Nanobody mutations against a Campylobacter sputorum GGDEF domain

The binder covers a surface of the target, a GGDEF domain-containing protein from Campylobacter sputorum, where largely nonpolar strand residues lie beside a helix and several loops.

Target sequence: MRGGGVLSIIILDADNFKCVNDEFGHNVGDNVLIALSNVLKENIRTDDIICRIGGDEFLIICPYTNKSGALKLAKHLLKAINSIKIILGKRNSKKIYWQGSASLGVASSEDNAKSFQDLIKIADIKMYKAKNSGRNCVR

Starting nanobody: QVQLQESGGGLVQAGGSLRLSCKASGIISKSTVMTWYRQAPGKERELVALIIGGRPRWTVDSVKGRFTISRDNVQNTVYLEMNNLKPEDTAVYYCNAFEIGSFEFYWGQGTQVTVSS

Predicted complex (target, then binder):
Amino acid sequence: MRGGGVLSIIILDADNFKCVNDEFGHNVGDNVLIALSNVLKENIRTDDIICRIGGDEFLIICPYTNKSGALKLAKHLLKAINSIKIILGKRNSKKIYWQGSASLGVASSEDNAKSFQDLIKIADIKMYKAKNSGRNCVR
Amino acid sequence: QVQLQESGGGLVQAGGSLRLSCKASGIISKSTVMTWYRQAPGKERELVALIIGGRPRWTVDSVKGRFTISRDNVQNTVYLEMNNLKPEDTAVYYCNAFEIGSFEFYWGQGTQVTVSS
Repeated sequence: MRGGGVLSIIILDADNFKCVNDEFGHNVGDNVLIALSNVLKENIRTDDIICRIGGDEFLIICPYTNKSGALKLAKHLLKAINSIKIILGKRNSKKIYWQGSASLGVASSEDNAKSFQDLIKIADIKMYKAKNSGRNCVR
Repeated sequence: QVQLQESGGGLVQAGGSLRLSCKASGIISKSTVMTWYRQAPGKERELVALIIGGRPRWTVDSVKGRFTISRDNVQNTVYLEMNNLKPEDTAVYYCNAFEIGSFEFYWGQGTQVTVSS
């Protein structure tokens, strides 16, 4: 069930993206972001909306989706992200890759959120908790 | 930067219709999330409808089928068309813009809608 009148969102952050830019440059970092954006677009539903909200952060708005459905989508997206492998460069003639990894936070209007601002704050806190609990996970 | 001005509120009898307008000044991108909220006397503020990129994306169950959100990019205005109004729709209606790039929220001052039985 898609959740009737429930509105949910997902905020995600690419794991270790700052390191990619710092060590391999912004052109390589852009390749990571393009790959991430494409995977997200390919794996969200028709009615879901993807927005880039920072250098390595994305917002996914999930209309008519309850918390359980949004968590399921977030886990599906993480699995799809984990399939990404992007060449960053070479070191000692060995290719170095970014293995797709992200930290995701989910918020739902069911979570006593009284505004879109509340949804954003809750999801951001949850995403940050995912980062602090070891990354590559959904909260 | 962005200023929002609501209009179109007023007194209407049950079953009637109103169209609320939210005129935005300043630059509003396609990714700006525009929403309508309402706050009834003694109640907490409630999210009513949401539009992004000119497409309505979500409407709360209590007004689904009766209220429609829309956007006119030329006039830089967001509308809330309210039909078959009920006394429980009585509230101050607020427009909100969330600018994703700057992570900033802008609120209007609100417009009163009163539905008499």

Numbering runs sequentially along each chain and follows no antibody scheme. All structures and effects on binding are computed rather than measured, with each outcome reflecting how a prediction rates the interface.

At the start, binder residues V33, L50 and F98 gather around target F116 in the helix. CDR2 reaches target I49 and the region around G5 and Y64, while CDR3 covers target C51, I53, Q117 and I120. Mutations always refer to the binder, and each variant is made from, and compared with, the current lead, the best design up to that point.

1. The backbone of binder T59, in CDR2, hydrogen-bonds to target Y64. What does T59I do? Result: The variant ranks about the same, and the starting design remains the current lead. I59 keeps the bond, which probably survives because it does not depend on the threonine side chain.

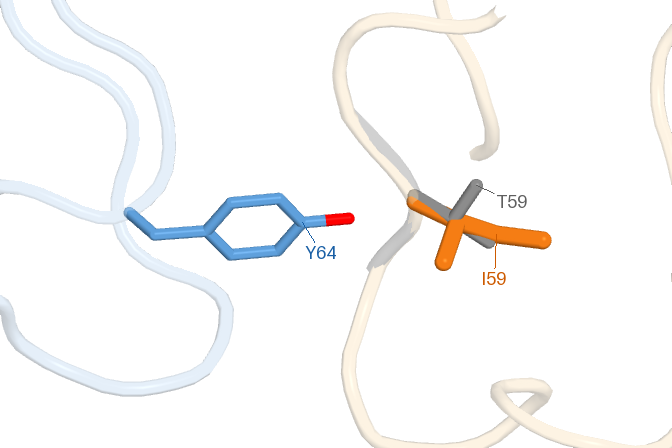
T59I beside target Y64, with the old side chain in gray, the new one in orange and the target in blue. Here and below, any dashes link polar atoms that lie close in one sampled model; the text counts only contacts that most of the models share.

2. In CDR3, binder F105 rests against target Q117 and I120. How does F105Y, which adds a hydroxyl to the ring, fare? Result: Predicted affinity is essentially unchanged, and the mutation is not kept. Y105 still touches target Q117 but leaves I120. The hydroxyl finds no hydrogen-bond partner on the target, which may be why it adds nothing.

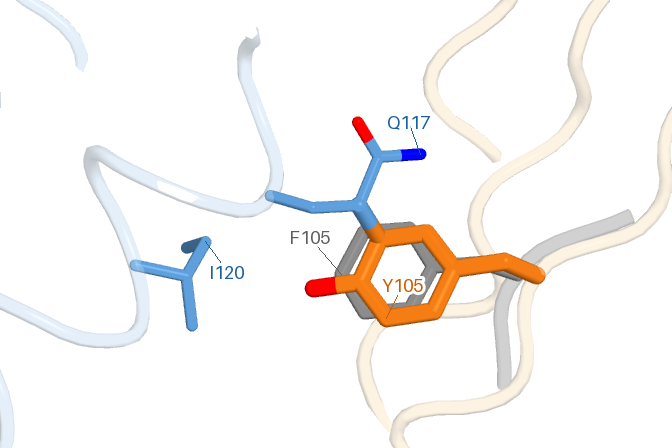
F105Y with target Q117 and I120.

3. Binder F103, also in CDR3, lies against target I120. What follows when F103R replaces its ring with a long, positively charged side chain? Result: The variant ranks far better and becomes the current lead. R103 forms salt bridges with target E57, on a strand, and D124, on the helix. Elsewhere, binder W58 loses its packing with target V6, as does binder D61 with target G5. The likely source of the gain is that arginine pairs with acidic groups that phenylalanine cannot satisfy.

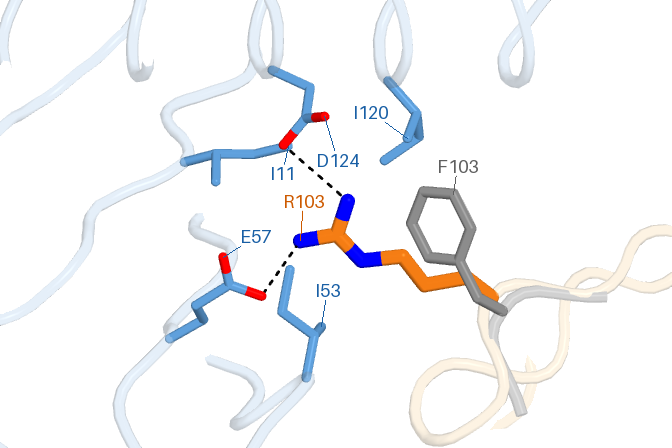
F103R among target I11, I53, E57, I120 and D124.

4. Binder W58, in CDR2, hydrogen-bonds to the backbone of target G5 and lies against G5, L7, P63 and Y64. How does the smaller ring of W58F compare? Result: This variant is a poorer predicted binder, so W58 stays. F58 touches target G5, V6, L7 and Y64, but the hydrogen bond and the P63 contact disappear. The site appears to reward both the breadth of tryptophan and its ring NH, a donor that phenylalanine lacks.

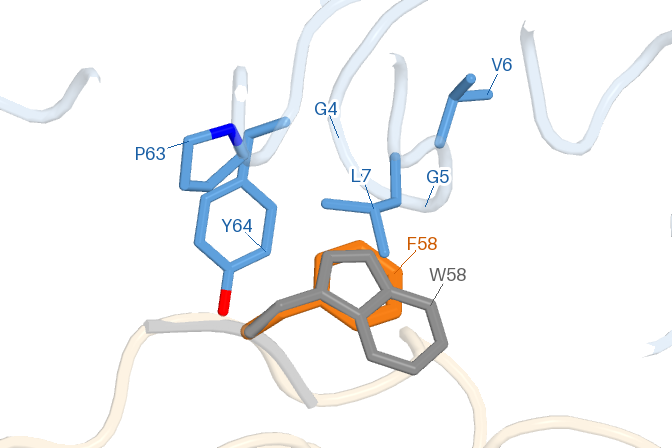
W58F with target G4, G5, V6, L7, P63 and Y64.

5. Binder P56, in CDR2, has no consistent contact with the target, and G101, in CDR3, only grazes target I53. What is the effect of P56T+G101R? Result: The calculation favors the pair, and both mutations enter the current lead. T56 hydrogen-bonds to the backbone of target D47 and touches I49 and P63, while R101 still only grazes target I53. Binder R55 now meets target T46, binder T59 adds a hydrogen bond to target Y64, and binder R57 leaves target I49. Threonine's hydroxyl and methyl plausibly suit this partly polar spot, but neither mutation is tested alone, so the credit cannot be divided.

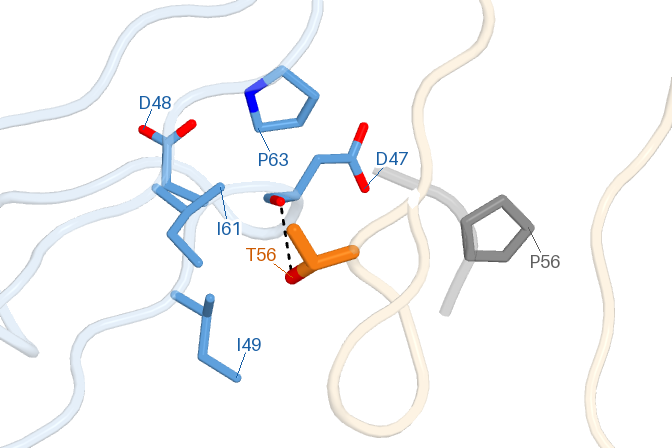
P56T near target D47, D48, I49, I61 and P63, with the old binder laid onto the new pose.

6. Binder T56 now bonds to the backbone of target D47 and touches I49 and P63. What happens with T56Y? Result: Predicted affinity is far lower, and the variant is set aside. Y56 keeps the contacts with target I49 and P63 but loses the bond. Binder L50 also parts from target F116 and binder R55 from target T46, although binder D61 gains target G4. Tyrosine probably holds its hydroxyl too far out to replace threonine's, and its bulk may disturb the surrounding fit.

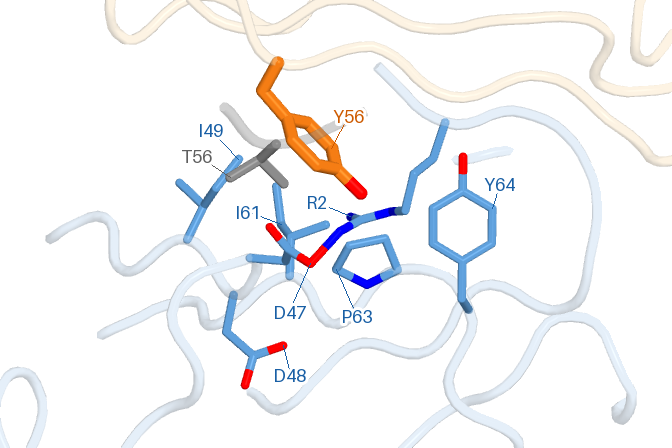
T56Y with target residues including D47, I49, P63 and Y64.

7. Binder T56 and W58 bond to the target backbone at D47 and G5, respectively, and both touch target P63. How does T56Y+W58G, enlarging one side chain and removing the other, turn out? Result: It ranks far worse, leaving the current lead in place. The pose shifts, with Y56 against target P63 and Y64 and G58 merely brushing target M1 and R2. Binder L47 and L50 pick up target M1, while binder I52, R55 and T59 lose their respective contacts with target I49, T46 and Y64. CDR2 seems to have lost its anchors. Since T56Y alone is already strongly disfavored, the separate cost of W58G is unclear.

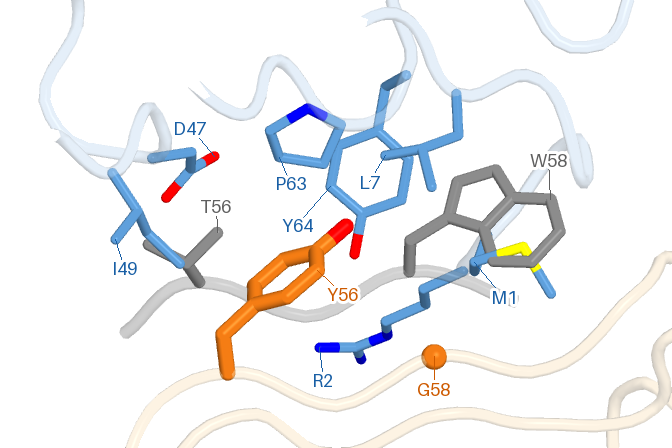
T56Y+W58G with target M1, R2, L7, D47, I49, P63 and Y64.

8. In CDR2, binder I52 touches target I49 and I61, near where binder T56 meets target D47, I49 and P63. What comes of I52F+T56M? Result: The variant is expected to be a weaker binder, and neither mutation is kept. F52 adds target C51 to its contacts and M56 adds target I61, but methionine does not make the D47 bond. Binder R55 also leaves target T46, and binder T59 loses its added bond to target Y64. Extra nonpolar contact apparently fails to offset the lost hydrogen bonds, though either mutation could contribute.

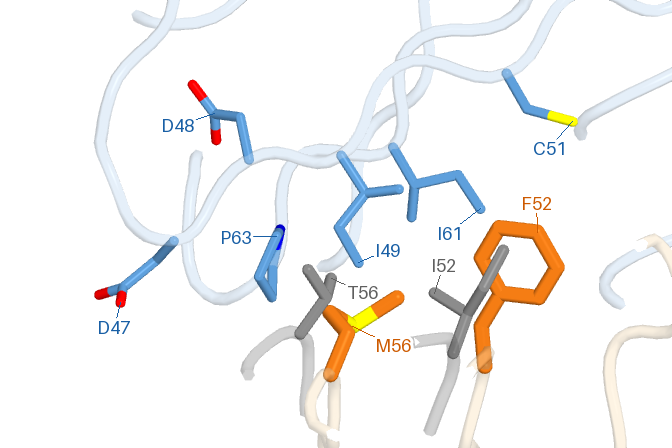
I52F+T56M with target D47, D48, I49, C51, I61 and P63.

9. Binder S31, in CDR1, makes no lasting contact with the target. Does the negative charge of S31D matter? Result: The calculation has no clear preference, and S31 stays. D31 only skims target C51 and forms no salt bridge, suggesting that this position sits at the margin of the interface.

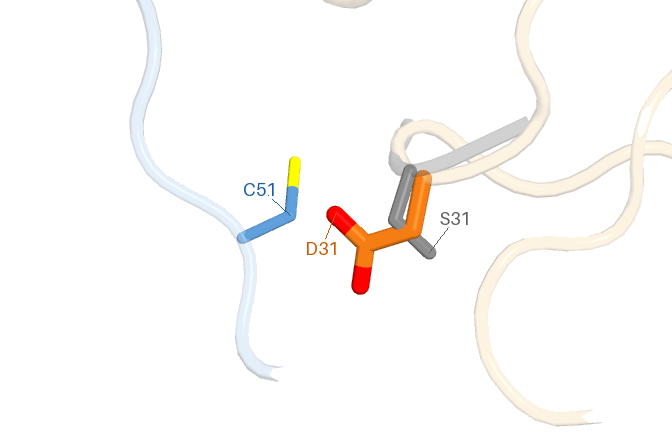
S31D near target C51.

10. Binder I100, in CDR3, sits against target C51, I53 and L59. How does I100P affect the design? Result: Predicted affinity is higher, and this variant becomes the current lead. P100 keeps target C51 and I53, gives up L59 and gains a backbone-to-backbone hydrogen bond with target G54. Binder F98 now reaches target I53, and binder R101 lies against target R52, although this brings like charges close. Proline restricts the backbone and may hold CDR3 in a shape that suits the bond. Having no backbone NH, it would take part through its carbonyl.

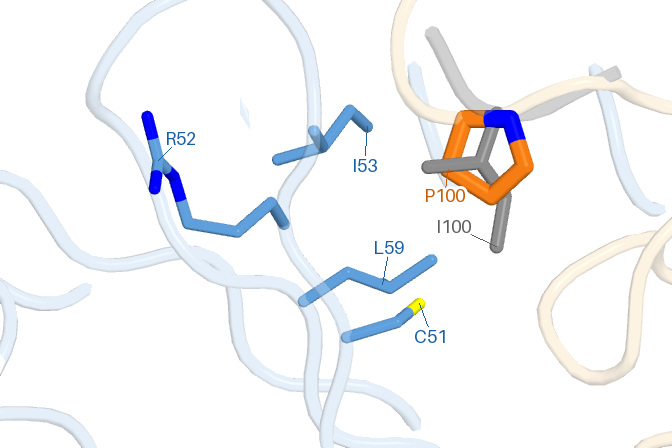
I100P with target C51, R52, I53 and L59.

11. Binder T56 still bonds to the backbone of target D47 and touches I49 and P63. What does T56R do near this acidic loop? Result: The calculation disfavors it, so threonine is retained. R56 bonds to the backbone of target T46 instead, keeps I49, loses P63 and forms no salt bridge. Together with the tyrosine and methionine variants, this suggests that the site suits a short side chain able to bond to the D47 backbone.

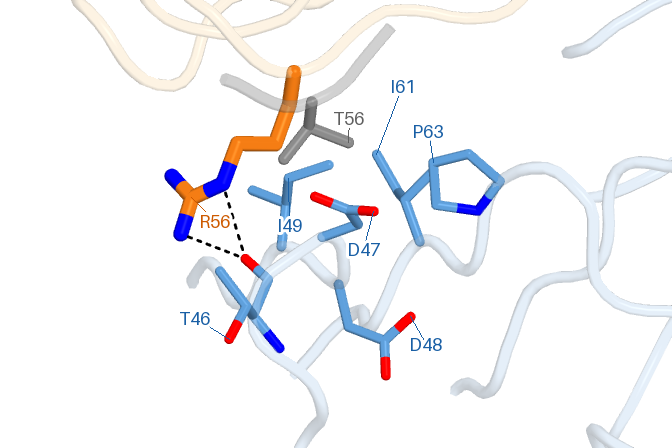
T56R with target T46, D47, D48, I49, I61 and P63.

12. In the current lead, binder S31 lightly brushes target C51. What about the longer, positive side chain of S31R? Result: The ranking hardly moves, and the mutation is not carried forward. R31 settles against target C51, binder V33 gains target I61, and binder T56 adds packing with target D47. These added contacts do not explain the unchanged outcome.

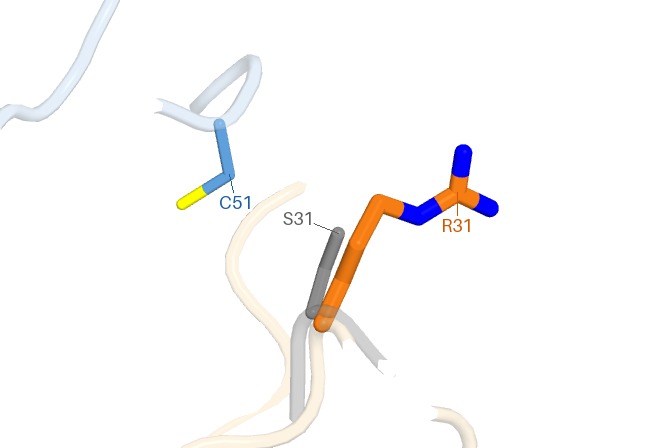
S31R beside target C51.

13. Binder I52 contacts target I49 and I61. What happens when I52A trims it to a methyl group? Result: Predicted affinity stays about level, and the current lead keeps I52. A52 touches only target I49, but binder V33 and T56 now reach target I61. These neighbors may compensate for the smaller side chain.

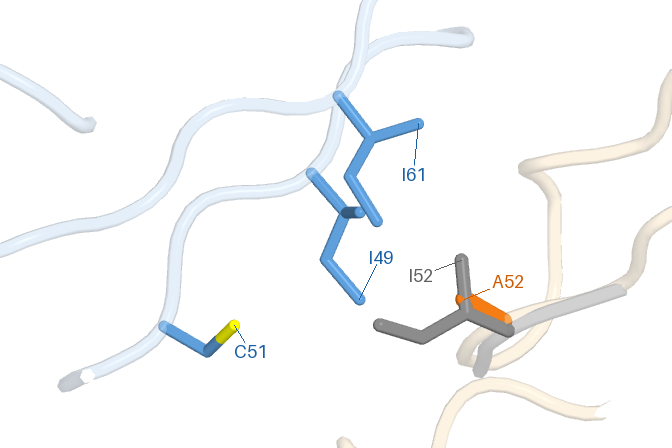
I52A with target I49, C51 and I61.

14. Binder T59 now bonds to target Y64 through both its backbone and its side chain. How does T59R compare? Result: It is an equivalent predicted binder and is not adopted. R59 keeps only the backbone bond, and binder W58 loses contact with target V6. As with T59I, the backbone seems to matter more here than the side chain.

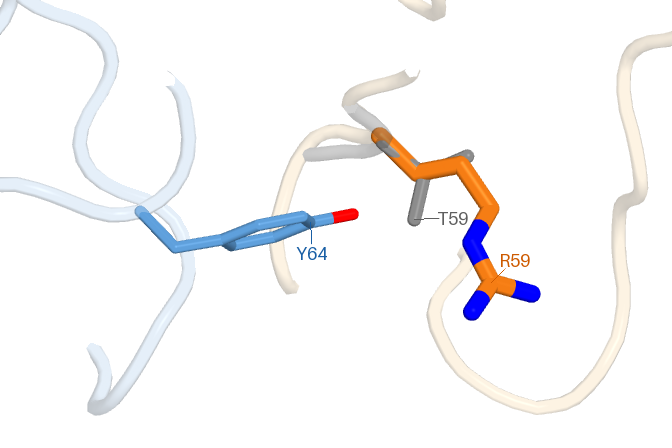
T59R beside target Y64.

15. Binder F105 now rests only on target Q117. What is the effect of removing its ring with F105V? Result: The variant ranks about level with the current lead, which is retained. V105 still touches target Q117. Binder P100 gains target L59, while binder R101 loses a hydrogen bond to the backbone of target G54. Phenylalanine, tyrosine and valine all maintain the Q117 contact, so an aromatic ring appears unnecessary.

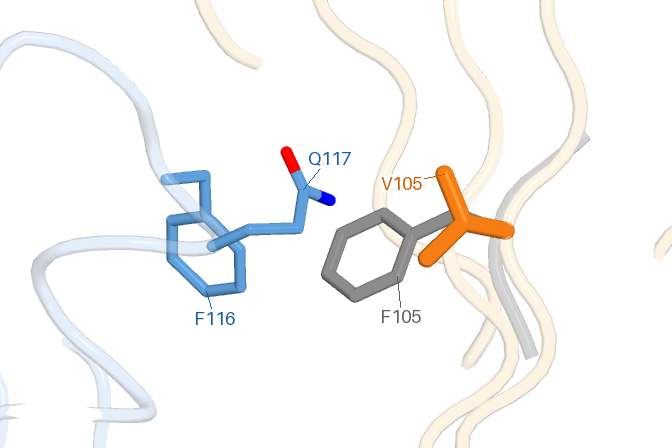
F105V with target F116 and Q117.

The best design overall carries P56T+I100P+G101R+F103R. It ranks far better than the start, and its interface is predicted with confidence.

Final sequence: QVQLQESGGGLVQAGGSLRLSCKASGIISKSTVMTWYRQAPGKERELVALIIGGRTRWTVDSVKGRFTISRDNVQNTVYLEMNNLKPEDTAVYYCNAFEPRSREFYWGQGTQVTVSS

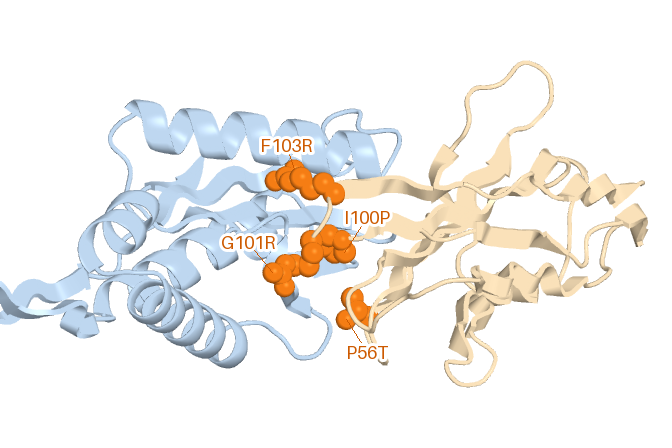
The final complex, with the target in pale blue, the binder in pale orange and the side chains that differ from the start as orange spheres.

Against this target, the predictions favor a nonpolar center bordered by well-placed polar contacts. Binder V33, L50 and F98 cover target F116, while framework Y37 bonds to its backbone and E44 pairs with target K114, though none of these positions is varied. In CDR3, the calculation favors arginine at 103 to pair with target E57 and D124, and proline at 100 against target C51 and I53. Binder R101 contacts target R52 and G54, but its own contribution is unresolved. In CDR2, the preference is for a small hydrogen-bonding threonine at 56 and a broad tryptophan at 58, each tied to the target backbone.

Binder positions 31, 59 and 105 tolerate the substitutions tried, and 52 tolerates alanine. The predictions argue against long or bulky side chains at 56, against shrinking W58, and against trading their hydrogen bonds to the target backbone for more nonpolar contact.